The target was the sulfur carrier protein ThiS from Pseudomonadota: MPARALTSPPAVTVTVTLNGEALQVRAGTTLADVLAQRGIDPKSVATAVNAEFVPRTARAATVLRTNDSITTFQAIVGG

The starting binder was a nanobody of 118 residues: EVQLQESGGGLVQAGGSLRLSCAASGSLEGYDIFGWYRQAPGKQREVVAVIFSDGVAFYVDSVKGRFTISRDNAKNTVYLQMNSLKPEDTAVYYCNVQSEYDPELREWGKGTLVTVSS

Structure prediction before any mutation:
């Protein structure tokens, strides 16, 4: 759209990592969205973003940014 | 308001063990996630282990099989048993309490230094 070309359009995707694997997601994608896209049962894992634990209920409010590092952890005793 | 006091840090040789304690004072109402983090010099603070109020625990891969997080509800205390310590485990270790349901309920301890010498 020419009128919107007065500024560069925002990036459509950002690059994050999931357990070390590079992943491109749309701008505005949340941690909860990434788990759903990968078919990961949200109750089966704990998660951290940039090495900080993110509770399950906070995942939908955690908007991912370029170079965010996502780590998933499995329960030792099958929780 | 809850206050957290860590203890048990110190200097230990590689291969050795330490047990960290985190005593909570005040009400833990609303807090259901208890954790240990560490911050090595020049690095960001990172989660090490968390335990939920139901006893389910999670560990980062670098400590899995060597560290054990546990709770004593009667004493309002969280522990981190650290075995087979390595120099790369050297860090200030922080206790943390959080709520699964209210992200503004989060409290940090002041930290305890663990130094692992080769």

The site on the target combined strand residues A46, A48, F73 and Q74, helical residues R56 and T57, and loops bearing A51, E52, F53, P55, A75, I76 and G78. Both chains are numbered sequentially, without an antibody numbering scheme. All structures and binding effects described here were computed, and none was measured.

At the start, the binder's I33, V47, V50 and F52 gathered around target F53, while Y37 and V47 hydrogen-bonded to the target's backbone. In CDR2, F58 covered a patch around target A46 and F73, and Y59 touched target I76. In CDR3, E100 and R106 formed salt bridges with target R56 and E52, respectively. Every mutation was made in the binder, on the best design so far, called the template.

Variant F58→I + R106→K was predicted to lower affinity sharply. The template's F58 had covered target V45, A46 and F73 through A75, and its R106 had paired with target E52. The variant could not be placed reliably on the target, so there were no new contacts to compare, and neither mutation could be singled out.

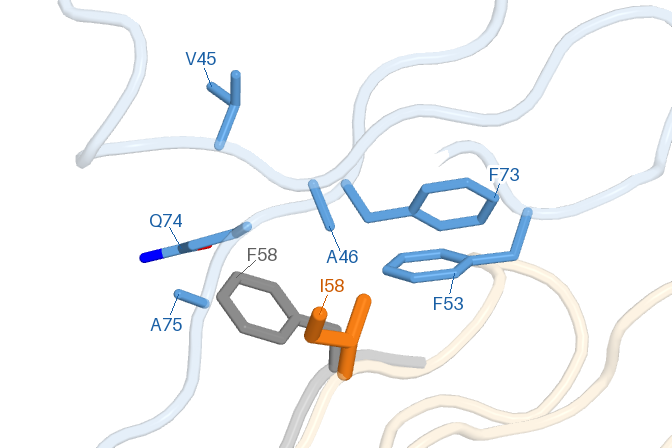
F58→I near target A46, F53 and F73, with the old side chain gray, the new one orange and target residues blue. Throughout, dashed lines are the polar contacts of just the one model drawn; the description keeps to bonds found in a majority of the models.

For S99→G, the computed change in binding was negligible, and the template stayed. The CDR3 serine had no steady contact, and glycine only grazed target P55, which binder I33 no longer touched. The serine side chain apparently contributed little.

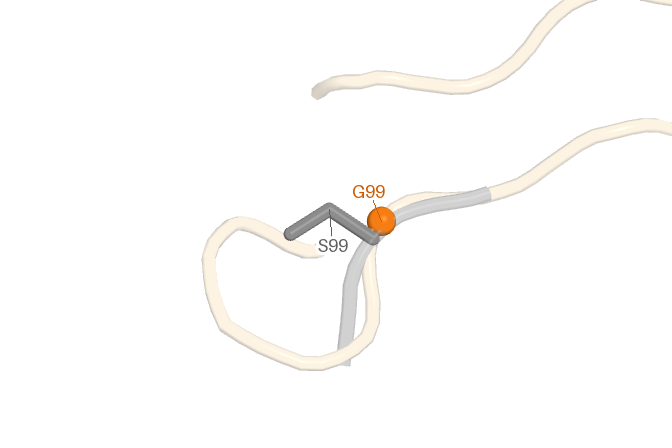
S99→G, with no target residue close enough to be drawn.

Once Y59→F + R106→N was introduced, the predicted interaction weakened. The mutations removed a hydroxyl from the ring beside target I76 and the positive charge facing target E52. Losing that salt bridge was a plausible cost, but without a dependable model of the complex it remained a guess.

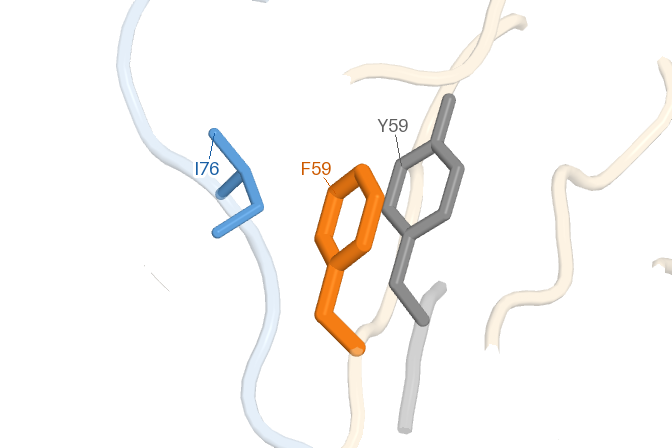
Y59→F beside target I76.

There was reason to expect that Y59→P made binding much stronger, and it became the template. Proline lay against target I76 just as tyrosine had, and framework Q44 gained a hydrogen bond to the backbone of target N50. Such modest contact changes hardly explained the gain. Proline restricts backbone rotation, so it may have held the end of CDR2 in a shape that suited the target.

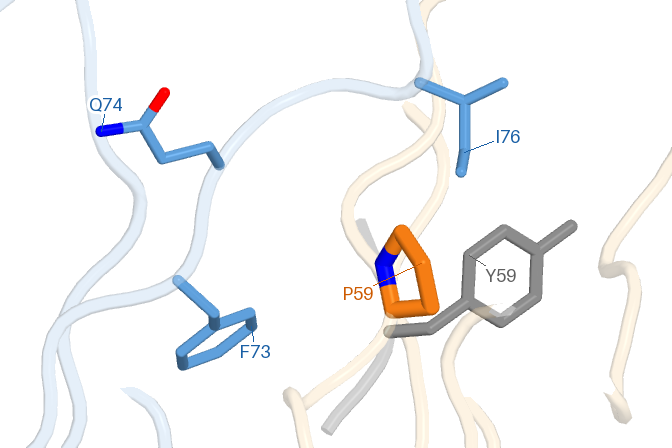
Y59→P beside target F73, Q74 and I76.

The pair F52→E + F58→W registered as a predicted affinity gain, and both mutations were carried forward. Binder position 52 exchanged aromatic contact with target F53 for a salt bridge to target R56. The larger ring at 58 kept the old patch and reached target S44. Elsewhere, binder R106 settled against target E52, while binder V47 left target F73. Either mutation could have supplied the benefit.

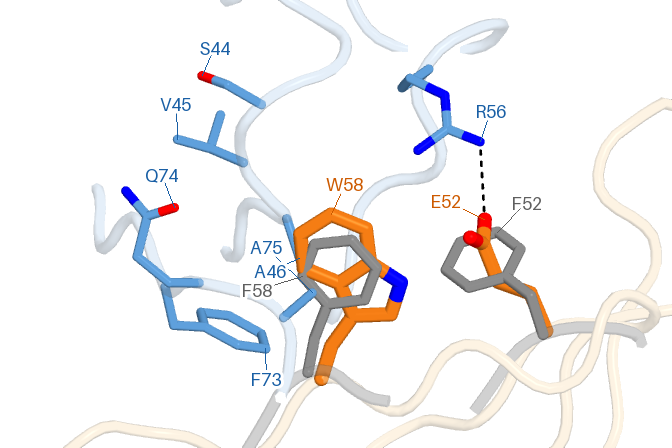
F52→E + F58→W with target S44, A46, R56 and F73.

According to the prediction, V50→L + A57→P bound far worse than the template. Binder V50 had rested on target F53, and A57 had formed a backbone hydrogen bond with target I76. No reliable complex emerged. Proline lacks the amide hydrogen and might have broken that pairing, while leucine might have crowded the target's ring.

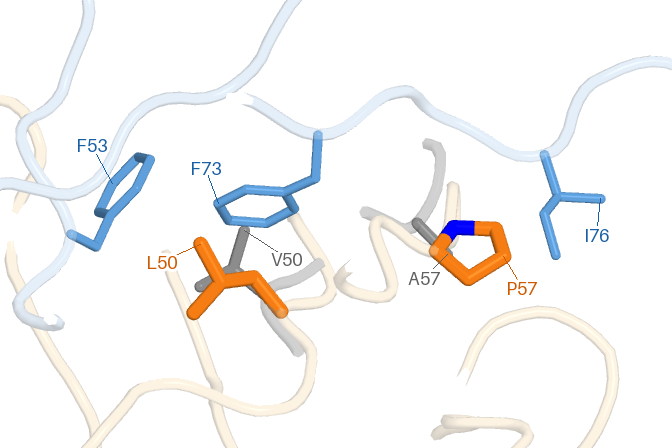
V50→L + A57→P near target F53, F73 and I76.

Variant P59→F was classed by the calculation as affinity-lowering. Phenylalanine lost proline's contact with target I76 and merely brushed F73 and Q74, while binder R106 fitted less closely against target E52. This single mutation suggested that proline offered something a larger hydrophobic group could not replace.

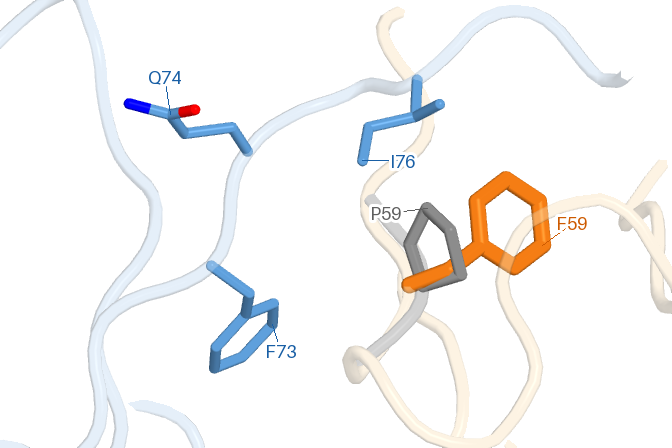
P59→F beside target F73, Q74 and I76.

For E52→T + P59→S, the computed change in binding was a large decrease. Threonine gave up the salt bridge to target R56 and found no steady partner. Serine only skimmed target I76, which also lost contact with binder K64. Binder E100 gained contact with target P55, but this apparently could not offset removing a charge pair and a backbone restraint together.

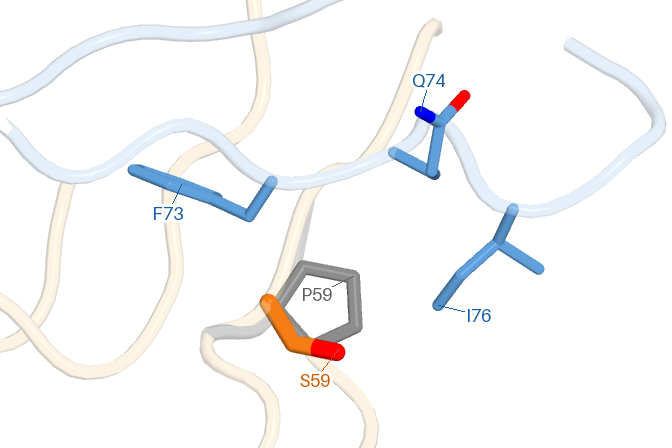
P59→S beside target F73, Q74 and I76.

With I33→E + E100→L in place, the modelled interaction weakened greatly. In CDR1, glutamate kept isoleucine's contact with target F53 but lost P55. Leucine at 100 reached target P55 and preserved the backbone hydrogen bond to T57, though it no longer rested against that residue. Placing a charge beside a nonpolar ring and removing one near target R56 could both have been costly.

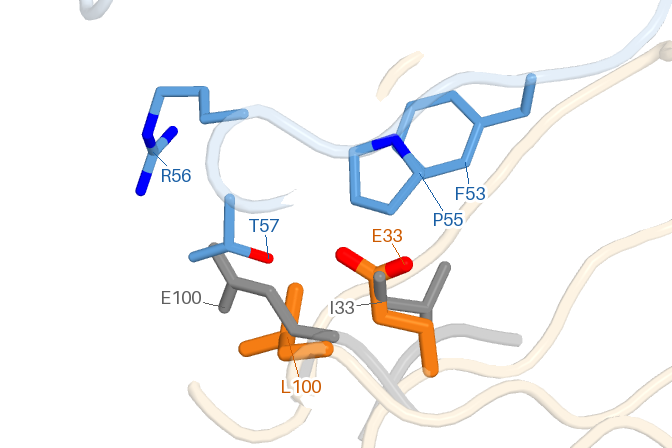
I33→E + E100→L with target F53, P55, R56 and T57.

W58→F + Y101→D was expected to leave binding about as strong as before, and the template was retained. Phenylalanine covered tryptophan's patch except for target S44, and aspartate only grazed target T57, where tyrosine had rested. Binder V47 regained target F73. Unless opposing effects cancelled, neither the extra reach of W58 nor the ring of Y101 mattered much.

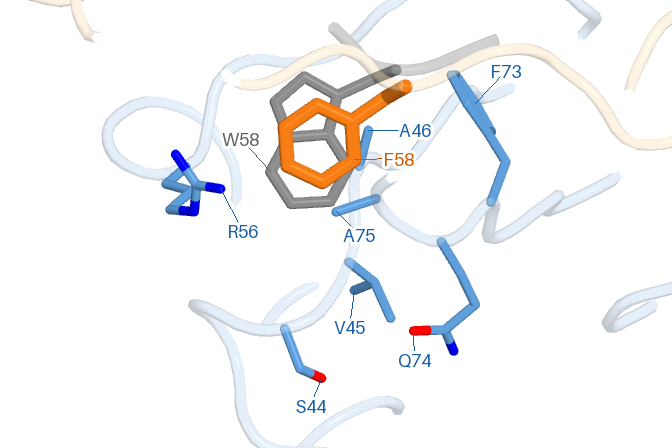
W58→F near target S44, A46 and F73.

V56→W + W58→Q was flagged as a large predicted loss of affinity. Binder V56 had scarcely reached target A75, whereas tryptophan lay against A75 and V77. Glutamine at 58 kept target A46, F73 and A75 and added F53, but lost S44, V45 and Q74. Bulk at 56 or a polar amide among nonpolar groups may have been responsible.

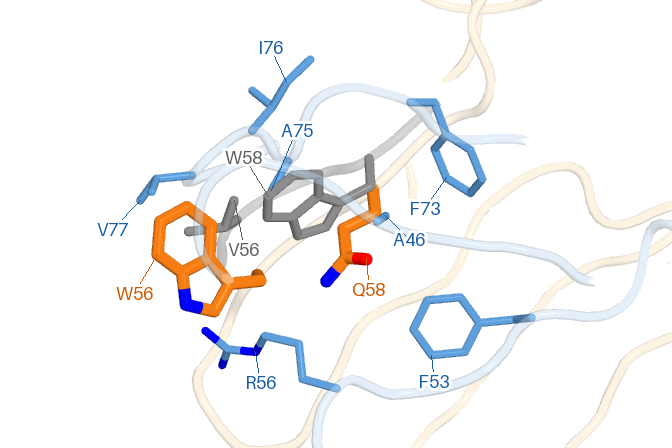
V56→W + W58→Q among target A46, F53, F73, A75 and V77.

The calculation had I33→P + P59→D binding far worse than the template. Proline at 33 retained target F53 but lost P55. Aspartate at 59 still touched target I76, although binder K64 no longer did, and binder E100 loosened against target T57. A charge beside isoleucine was probably a poor exchange for proline, but both mutations may have contributed.

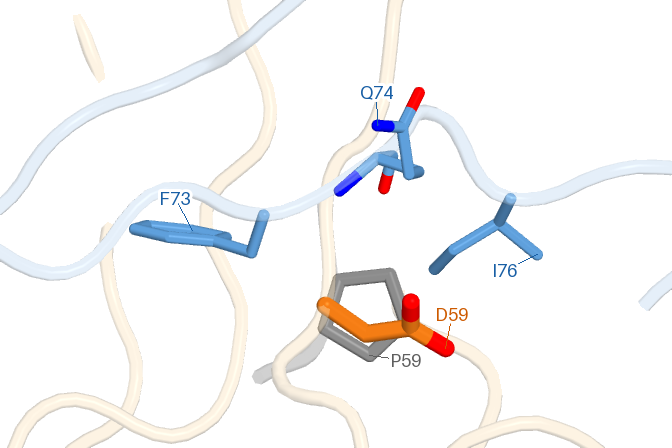
P59→D beside target F73, Q74 and I76.

Variant W58→S was predicted to be roughly affinity-preserving and did not replace the template. Of the broad patch that tryptophan covered, serine touched only target F73. The contacts did not explain this tolerance, which suggested that the large ring was dispensable despite its footprint.

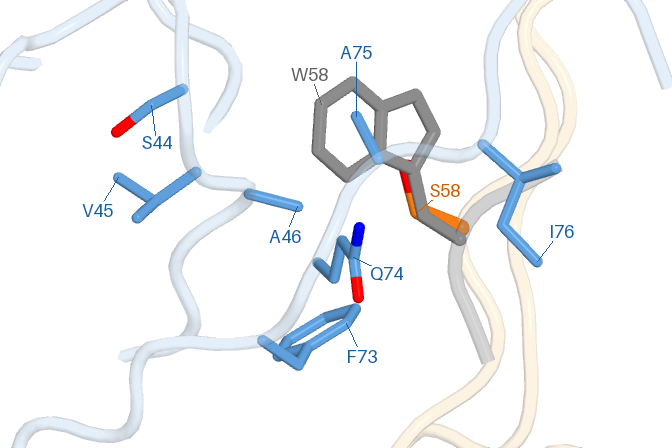
W58→S near target S44, A46, F73 and A75.

For A57→V + W58→S, the computed change in binding was an increase, and this pair entered the template. Valine kept the backbone hydrogen bond with target I76 and added nonpolar contact with it, while serine again touched only F73. Binder V47, E52 and V56 gained contact with target F73, F53 and A75, respectively, though K64 left I76. Because W58→S alone had been neutral, the gain pointed to valine, at least with serine next door.

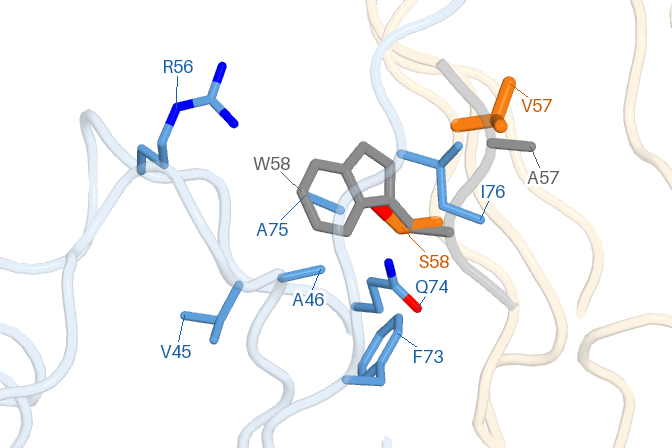
A57→V + W58→S with target F73, A75 and I76.

After S58→I was introduced, the predicted interaction became much weaker. Isoleucine reached target A46, F53 and A75 as well as F73, yet binder V47, E52 and V56 lost their newly gained contacts. Since both serine and flat aromatic rings had been tolerated here, the trouble was probably shape: a side chain branching close to the backbone may have propped the surfaces apart.

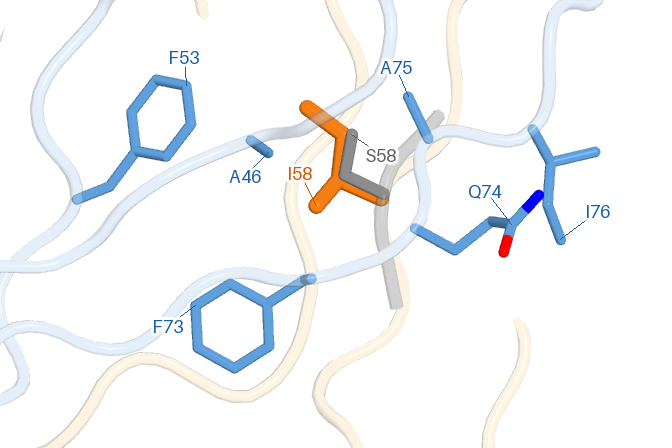
S58→I among target A46, F53, F73 and A75.

E52→Y + V57→W gave reason to expect much weaker binding. Tyrosine extended from target F53 to P55 and R56, hydrogen-bonding to the latter's backbone. Tryptophan moved onto the patch around target A46 and F73, and binder V56 took over the backbone bond to I76. Meanwhile, binder Y37 and V47 lost their hydrogen bonds to the target's backbone. The added bulk seemed to have shifted the binder at the expense of its framework anchors.

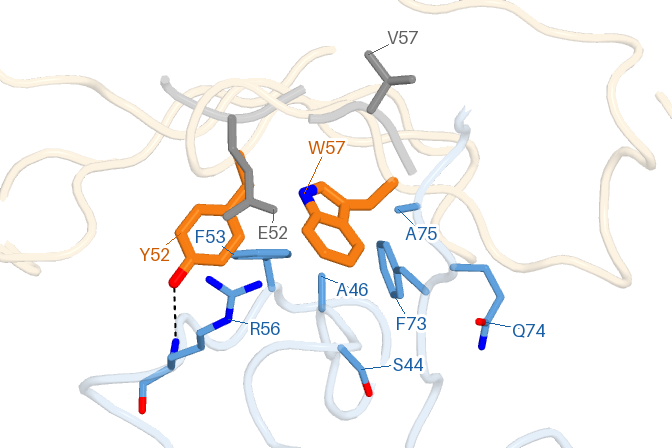
E52→Y + V57→W with target A46, F53, R56 and F73, the old binder laid onto the new pose.

D54→M + P59→R came out as a predicted affinity loss. Aspartate had been only marginally near target R56, and methionine made no steady contact. Arginine just brushed target F73, Q74 and I76, while binder V56 and V57 lost their nonpolar contacts with A75 and I76. This fitted the idea that proline organized its neighbors, though the mutation at 54 could not be excluded.

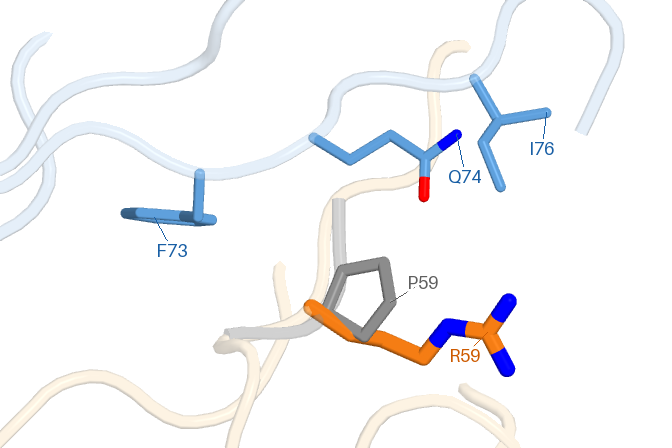
P59→R beside target F73, Q74 and I76.

By prediction, V56→F + P59→L bound far worse than the template. Phenylalanine added target R56 and V77 to valine's contact with A75, but leucine made only glancing contact around I76. Binder V47 lost its backbone bond to target A51, and binder V57 and V60 slipped off target I76 and F73. Again, extra contact from a ring at 56 accompanied losses elsewhere, although removing proline might have been enough to cause them.

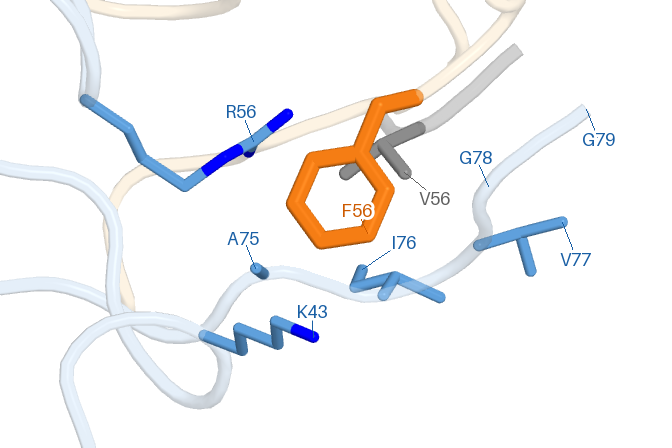
V56→F near target R56, A75 and V77.

Variant G55→L was computed to be strongly affinity-lowering. Glycine had lain loosely beside target I76 and G78, whereas leucine grazed V77. Binder E52 gained a hydrogen bond to the backbone of target R56, but binder V56 and V57 lost their nonpolar contacts, and E100 lost a hydrogen bond to target T57. Glycine probably allowed a turn in CDR2 that leucine could not readily adopt.

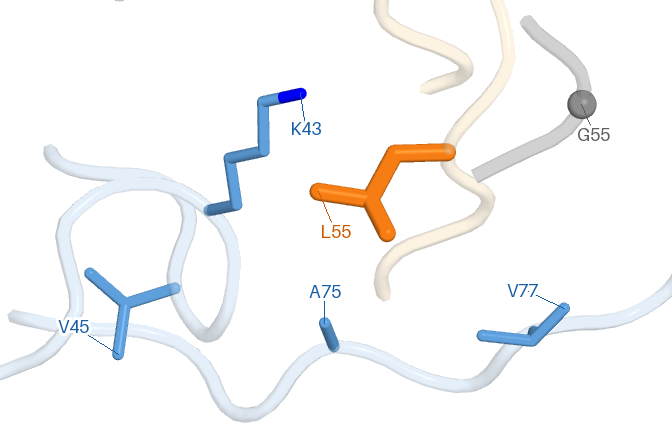
G55→L with target K43, V45, A75 and V77, the old binder laid onto the new pose.

The best design carried F52→E + A57→V + F58→S + Y59→P. It was predicted to bind far better than the start, with a confidently modelled interface: EVQLQESGGGLVQAGGSLRLSCAASGSLEGYDIFGWYRQAPGKQREVVAVIESDGVVSPVDSVKGRFTISRDNAKNTVYLQMNSLKPEDTAVYYCNVQSEYDPELREWGKGTLVTVSS

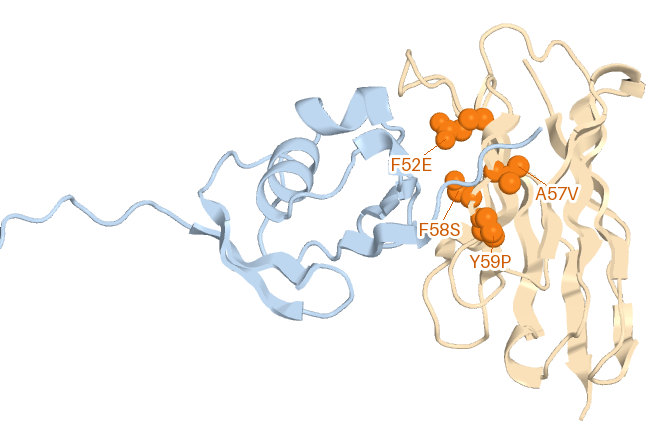
The final complex, with the target pale blue, the binder pale orange and side chains that differ from the start as orange spheres.

Overall, the predictions favored a compact CDR2 fitted against target F73, A75 and I76. That meant glycine at binder position 55, valine at 57 for backbone pairing and nonpolar contact, and proline at 59, which no tested replacement matched. Position 58 accepted serine or an aromatic ring. Glutamate at 52 was favored only in combination, and in the final model it rested against target F53 without its earlier salt bridge.

Around this loop, the favored design kept nonpolar I33 and V50 against target F53, V47 and V60 against F73, and the hydrogen bonds from Y37 and V47 to the target's backbone. Its polar contacts included binder K64 with target Q74, E100 with T57, and R106 with E52. The predictions argued against isoleucine at 58, leucine at 55 and replacing P59, and less directly against large rings at 56 or 57. They favored side chains that let their neighbors stay seated on the target over those that simply touched more of it.